A nanobody against a Hyphomicrobiales DUF433 domain-containing protein

The surface this nanobody covers on its target, a DUF433 domain-containing protein from Hyphomicrobiales, is part helix and part loop. The helices present alanines and aromatic rings with acidic residues nearby, while the loops contribute a methionine, an arginine, prolines and a phenylalanine. All structures and binding effects here are computed predictions, not experimental findings.

Target sequence: MGVDDVLSQDAAIMSGAVVFRGTRVPVSALFAYLGAGDSLDEFLLDFPTVEREQAETAIRLAGEDLERLVDKRAA

Starting nanobody: QVQLQESGGGLVQPGGSLRLSCAASGSTGPAFNQGWYRQPPGKQREWVATIFVDGETEYADSVKGRFAISRDNAKNTVYLQMNDLKPEDTAVYYCNAIVGYVKSWGQGTQVTVSS

The predicted pose of the binder on its target:
Amino acid sequence: MGVDDVLSQDAAIMSGAVVFRGTRVPVSALFAYLGAGDSLDEFLLDFPTVEREQAETAIRLAGEDLERLVDKRAA
Amino acid sequence: QVQLQESGGGLVQPGGSLRLSCAASGSTGPAFNQGWYRQPPGKQREWVATIFVDGETEYADSVKGRFAISRDNAKNTVYLQMNDLKPEDTAVYYCNAIVGYVKSWGQGTQVTVSS
């Protein structure tokens, strides 16, 4: 499952914020919860239009992208 | 960081109305999400309503047609108008806001619907 399957961006939705596909929930809301020490279960309870698979995939993709941002050849 | 304070709770008879307020203070940009949640006695917290930065709103099925969420940007305040209240609406009501990657909750206000 790739980024286009779980996330979307449309200027007419949330002023162009990146949201979970099929919802108005910004992907940043997930990370606000996790960064505050809340569980994925608490996030899904509070944002019921987001499916667990969407959130889990977003977490995996974010981790992979963070690794790509580090240019280890330049170190 | 934004600080949130709920107010407007109280005791009301079935069929009555209340208006909750959630006042925000502190240095913030526009919140992406502001919402109301409630925790009934002995139950998990549940979502009630959300107002998005673009002004769109969403409601839990249990409150559609009875509750209305709104925002006054000049006062940095989000409201929950609750009409046709029922005993099952009894709960502590919490507001939240998400600004960028930071989540904030208020301390809660008690709403009791009882004859």

Numbering runs sequentially along each chain rather than following an antibody scheme. At the start, the binder's CDR1 lies against target M14, P26 and F47, CDR2 meets target M14 and R24, and CDR3 follows the target from S28 to D38. The framework covers target L45, D46 and P48. Each variant is made from the running best, initially the starting nanobody, and every replacement is in the binder.

The binder with I98→L and Y101→L in CDR3 is predicted to be comparable to the running best. L98 still meets target A29, Y33 and F47, and L101 takes over the tyrosine's contacts with target S28 and F31, although binder F32 loses target M14 and P26. The leucines appear to be adequate nonpolar substitutes, but neither is kept.

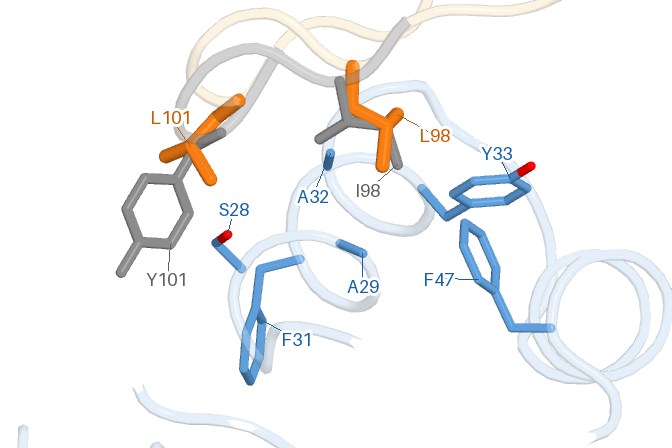
I98→L and Y101→L near target S28, A29, F31, Y33 and F47, with old side chains gray, new ones orange and target residues blue. These views use one predicted model apiece and draw its polar contacts as dashes; some don't hold up in repeat predictions, and the text doesn't count them.

The D54→T variant is predicted to bind worse. In CDR2, D54 rests against target M14, hydrogen bonds to its backbone and forms a salt bridge with target R24. Threonine cannot supply that charge, a plausible cause, though the variant cannot be placed reliably on the target. D54 stays.

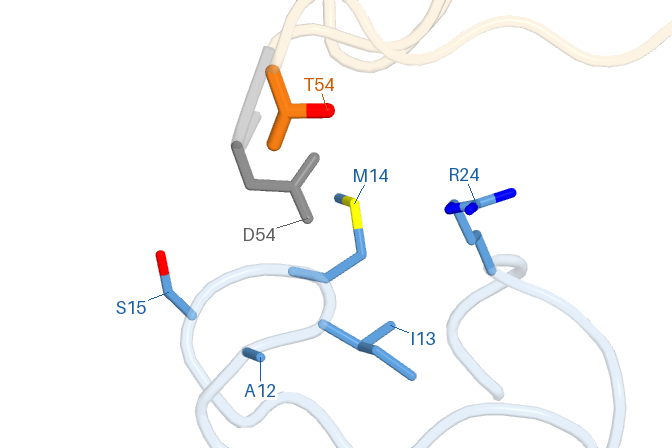
D54→T beside target M14, S15 and R24.

G100→R with K103→Y is probably neutral for modelled binding. In CDR3, G100 only grazes target S28, whereas R100 makes a backbone hydrogen bond to it. Y103 keeps target A32 and Y33 and adds A36, but trades the salt bridge to target D38 for a hydrogen bond, and binder N96 loses its hydrogen bond to target Y33. Gains and losses may cancel, and the pair is not carried forward.

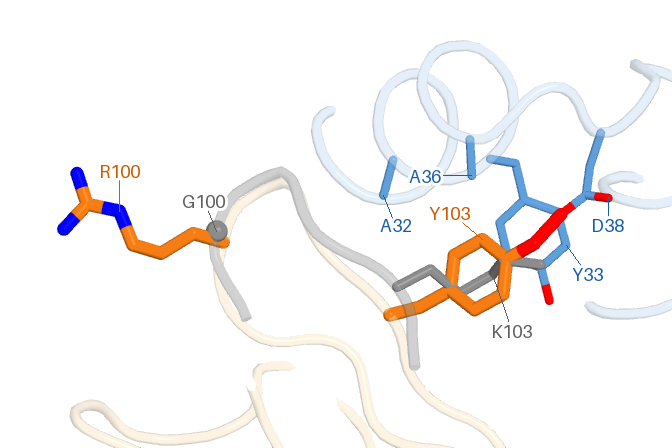
G100→R and K103→Y with target A32, Y33, A36 and D38.

F32→W with F52→E makes predicted binding weaker. The original phenylalanines both touch target M14, with F32 in CDR1 also reaching target P26 and F52 in CDR2 reaching target R24. The variant's placement is uncertain, so either the larger ring or the new charge beside the methionine could be responsible. Both are dropped.

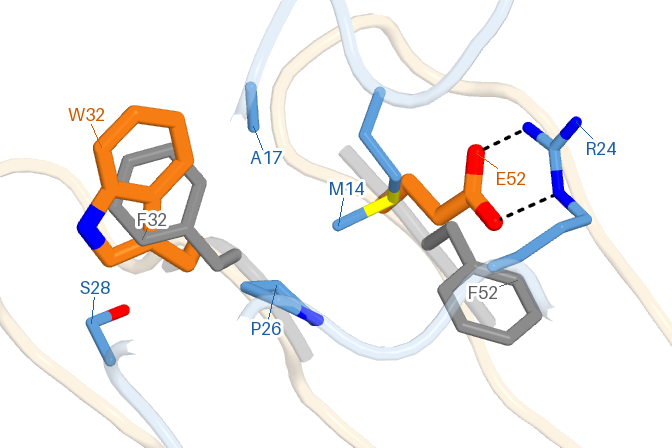
F32→W and F52→E around target M14, R24 and P26.

For predicted binding, D54→Q is harmful, and it is discarded. No dependable structure emerges, but glutamine, like threonine, can hydrogen bond and has no charge. This again suggests that the aspartate's salt bridge to target R24 matters.

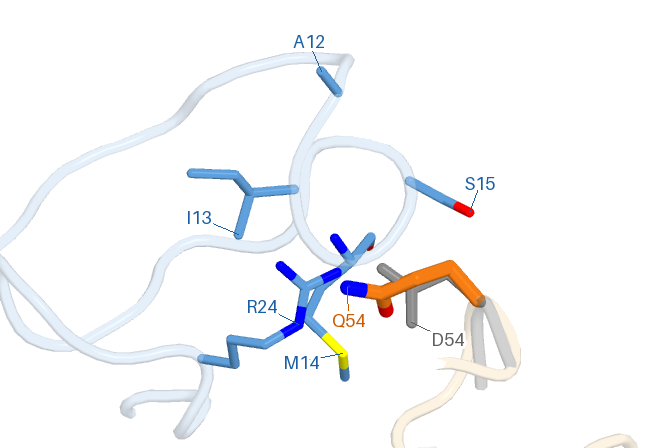
D54→Q laid onto the earlier design's pose, near target M14 and R24.

The binder with K103→R is predicted to be stronger than the running best. Both side chains lie along target A32 and Y33 and pair with target D38, while binder I98 now also reaches target A32. Arginine's flat guanidinium group may suit a carboxylate next to an aromatic ring better than lysine's amine does. This becomes the running best.

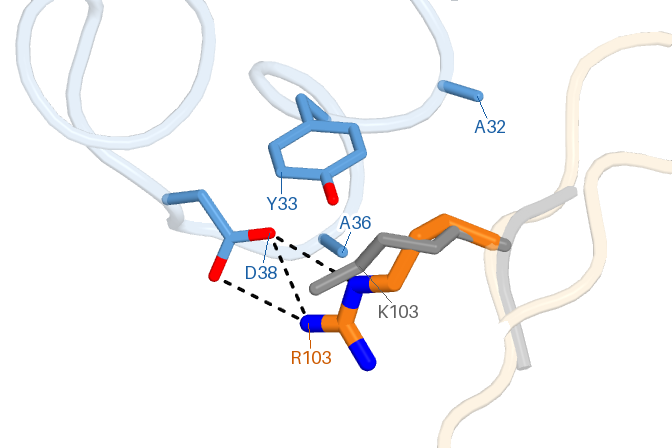
K103→R beside target A32, Y33, A36 and D38.

The N33→L variant is computed to bind better. In the running best, this CDR1 asparagine only brushes target P26 and F47, whereas leucine settles against both, probably a better match for their nonpolar rings. Binder R103 also gains target A36, while binder I98 loses target A32. L33 is carried forward.

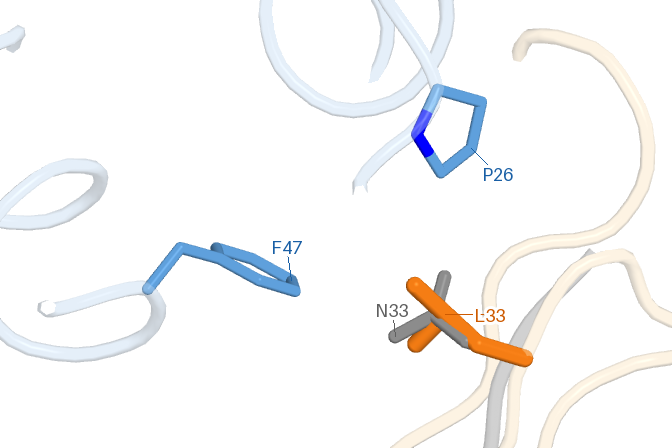
N33→L with target P26 and F47.

R103→K probably gives a worse binder, according to the prediction. Lysine retains target A32, Y33 and A36 and the salt bridge to target D38, and binder I98 even regains target A32. The contacts do not explain the difference, but the preference for arginine now appears in both directions, so R103 stays.

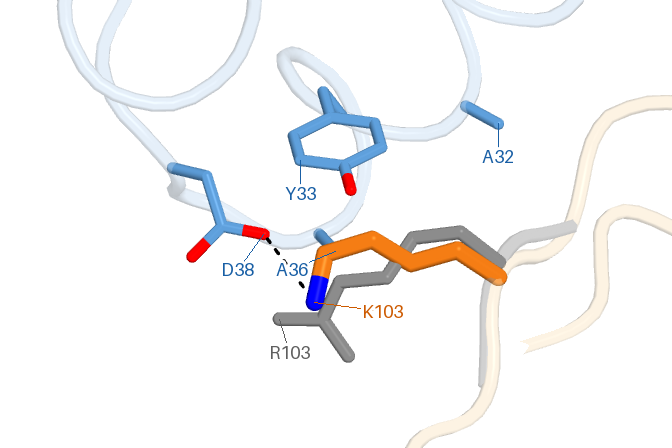
R103→K beside target A32, Y33, A36 and D38.

F52→Y with I98→V makes modelled binding much weaker. Y52 keeps target R24 but loses M14, and the shorter V98 keeps target Y33 and F47 but loses A29. The binder shifts, its L33 leaving target P26 and its Y37 moving a hydrogen bond from the backbone of target D46 to that of L45. Either replacement could cause this rearrangement, and neither is kept.

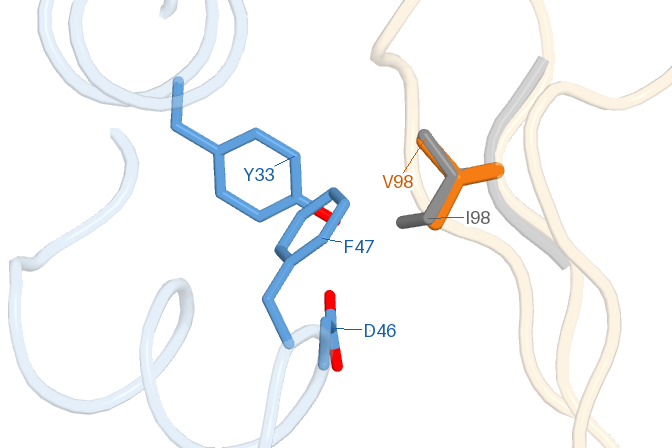
I98→V near target Y33, D46 and F47, with the old binder laid onto the new pose.

For binding to the target, F52→H with Y101→S is predicted to be harmful. H52 still meets target M14 and R24, but S101 gives up target S28 and F31 and merely skims A32. Target M14 passes from binder F32 to L33, and binder R103 loses target A36. Reduced nonpolar coverage may be the cost, although the two replacements cannot be separated. The running best stands.

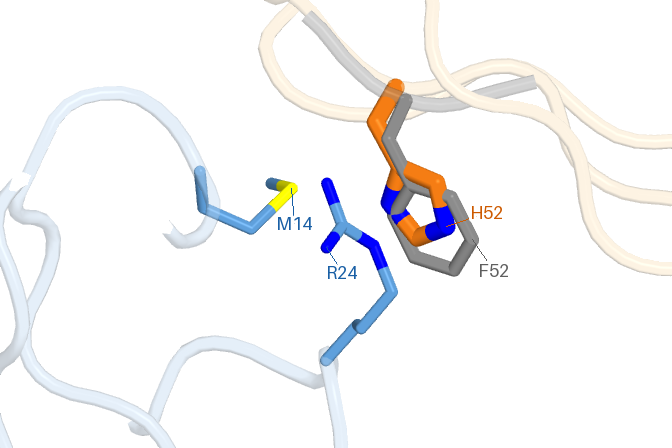
F52→H against target M14 and R24.

The binder with D54→W and R103→H is expected to be weaker than the running best. W54 touches target M14 and R24 without the aspartate's hydrogen bond or salt bridge, and H103 has only a hydrogen bond in place of the salt bridge to target D38. The binder moves, its F32 gaining target V25, A29 and F47 while its L33 loses target P26 and its Y37 loses target D46. The new contacts apparently do not repay these losses, and the variant is dropped.

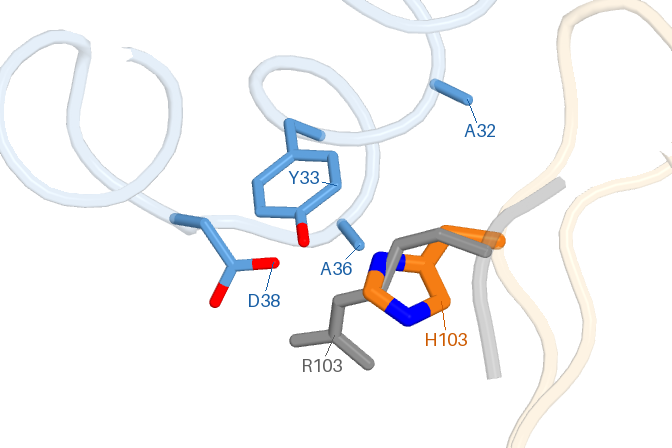
R103→H beside target A32, Y33, A36 and D38.

The variant with E56→A and V102→F is predicted to bind better. A56 in CDR2 touches target R24 as the glutamate does, and that glutamate has no salt bridge to lose. F102 in CDR3, like the valine, hardly reaches target A32. The contacts neither explain the gain nor assign it to one replacement, and both are carried forward.

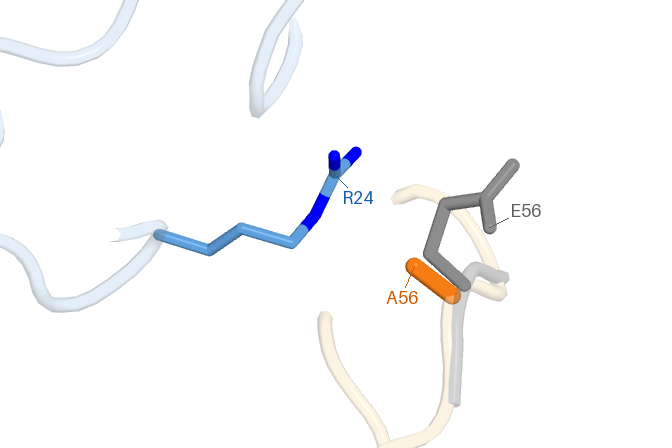
E56→A next to target R24.

F32→L with L33→T probably improves computed binding. Both CDR1 positions keep target P26, while L32 gives up target M14 and T33 gives up target F47. Smaller side chains may let the loop sit more comfortably around the proline, though the contacts alone show no benefit. The pair joins the running best.

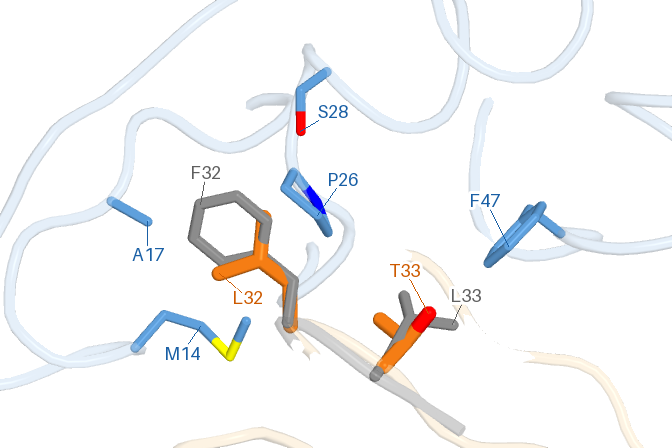
F32→L and L33→T near target M14, P26 and F47.

T33→S with D54→Y makes predicted binding much weaker, and the variant has no trustworthy placement. Serine removes a methyl group near target P26, and tyrosine puts a bulky neutral ring where the aspartate pairs with target R24. Earlier results cast suspicion on the loss of D54, but serine may contribute. Neither is kept.

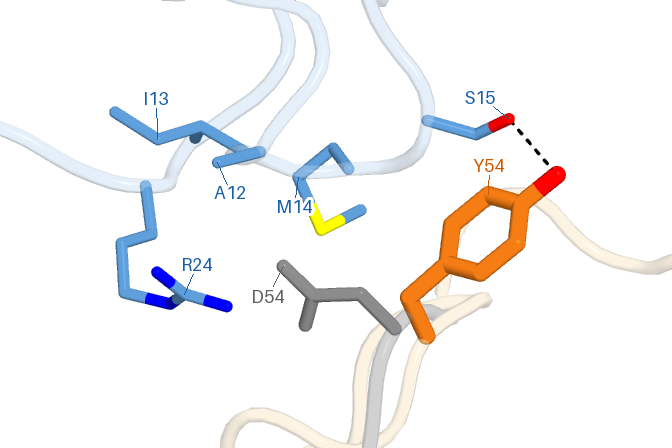
D54→Y beside target M14, S15 and R24.

For modelled binding, F52→L is very harmful. The phenylalanine lies against target M14 and R24, and with leucine the binding geometry becomes uncertain. Hydrophobicity alone seems insufficient here, perhaps because a broad, flat ring suits both methionine and arginine. F52 stays.

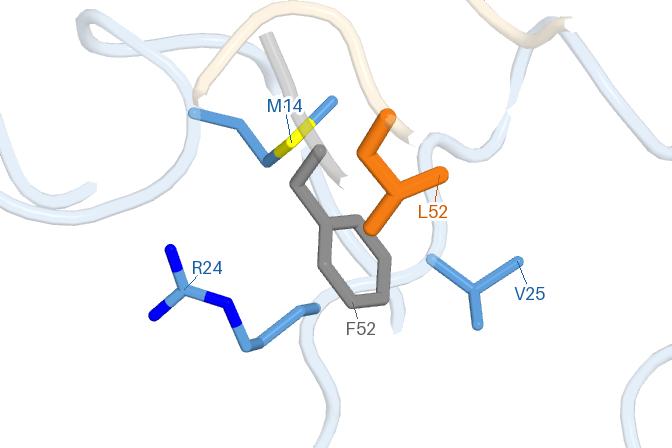
F52→L with target M14, R24 and V25.

The binder with L32→V is predicted to be weaker than the running best. Valine still touches target P26 and binder I98 gains target A32, but binder G100 loses the backbone hydrogen bond it makes to target S28 in the running best. The shorter, beta-branched side chain may subtly alter how the loops sit. L32 is retained.

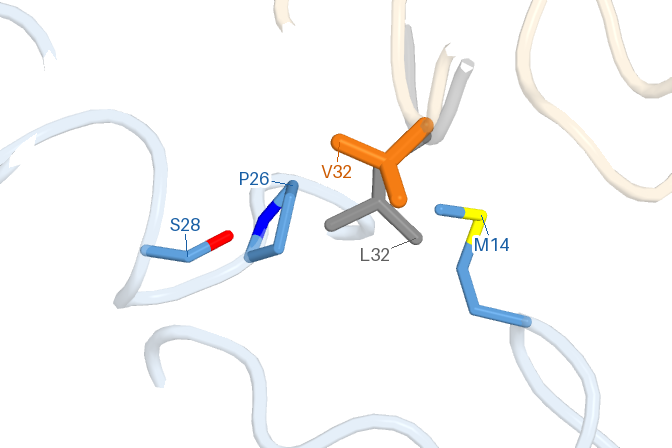
L32→V near target M14, P26 and S28.

The variant with T28→E and G55→L is computed to bind about as well as the running best. Neither position, in CDR1 and CDR2 respectively, has a persistent target contact before or after, which probably explains the indifference. The pair is not adopted.

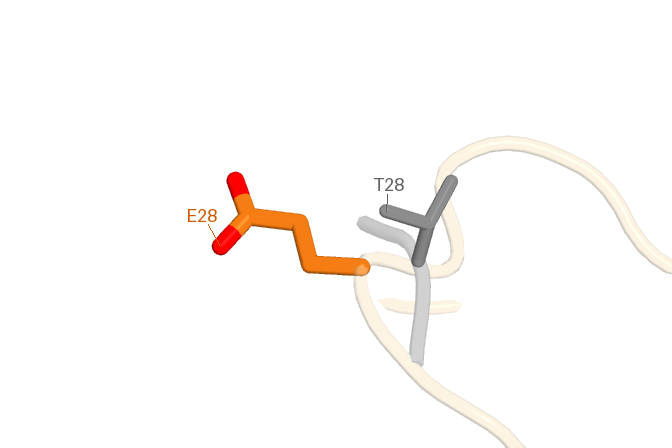
T28→E, with no target residue close enough to draw.

G55→L alone is also probably neutral for predicted binding. Leucine again finds no lasting partner on the target, which argues against opposing effects having cancelled in the previous pair. The running best is unchanged.

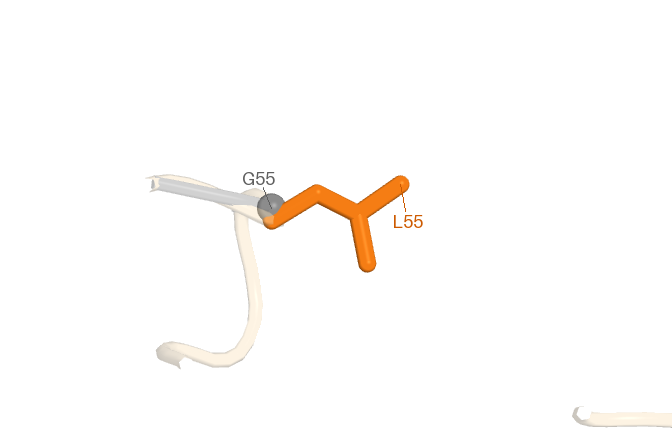
G55→L, with no target residue near enough to show.

The overall best design carries F32→L, N33→T (by way of leucine), E56→A, V102→F and K103→R. It is predicted to bind far better than the starting nanobody, and its interface is modelled with confidence.

Final nanobody: QVQLQESGGGLVQPGGSLRLSCAASGSTGPALTQGWYRQPPGKQREWVATIFVDGATEYADSVKGRFAISRDNAKNTVYLQMNDLKPEDTAVYYCNAIVGYFRSWGQGTQVTVSS

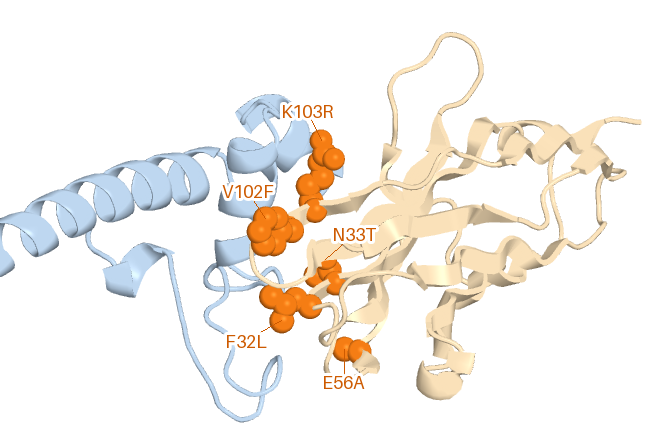
The whole final complex, with the target pale blue, the binder pale orange and side chains that differ from the start as orange spheres.

Against this target, the predictions favor a nonpolar interface supported by specific salt bridges. In CDR2 they favor phenylalanine at 52 against target M14 and R24, and aspartate at 54 to engage that methionine's backbone and that arginine's charge. In CDR3 they favor arginine over lysine at 103, facing target D38, along with a bulky aliphatic residue at 98 over target A29, Y33 and F47 and tyrosine or leucine at 101 against target S28 and F31. Around target P26, the preferred CDR1 pair is leucine at 32 and threonine at 33. Binder A56 and F102 are favored together, for reasons that remain unclear.

The binder's framework residues Y37, Q44, R45, W47 and W105 cover target L45, D46 and P48, and its V53 and N96 meet target M14 and Y33 respectively, but no variant tests them. Binder positions 28 and 55 appear to offer little. The predictions argue against removing the charge at 54, exchanging the ring at 52 for leucine or shortening 32 to valine. Other replacements at 52, and smaller side chains such as valine at 98 or serine at 101, also look best avoided, though that evidence comes only from paired changes.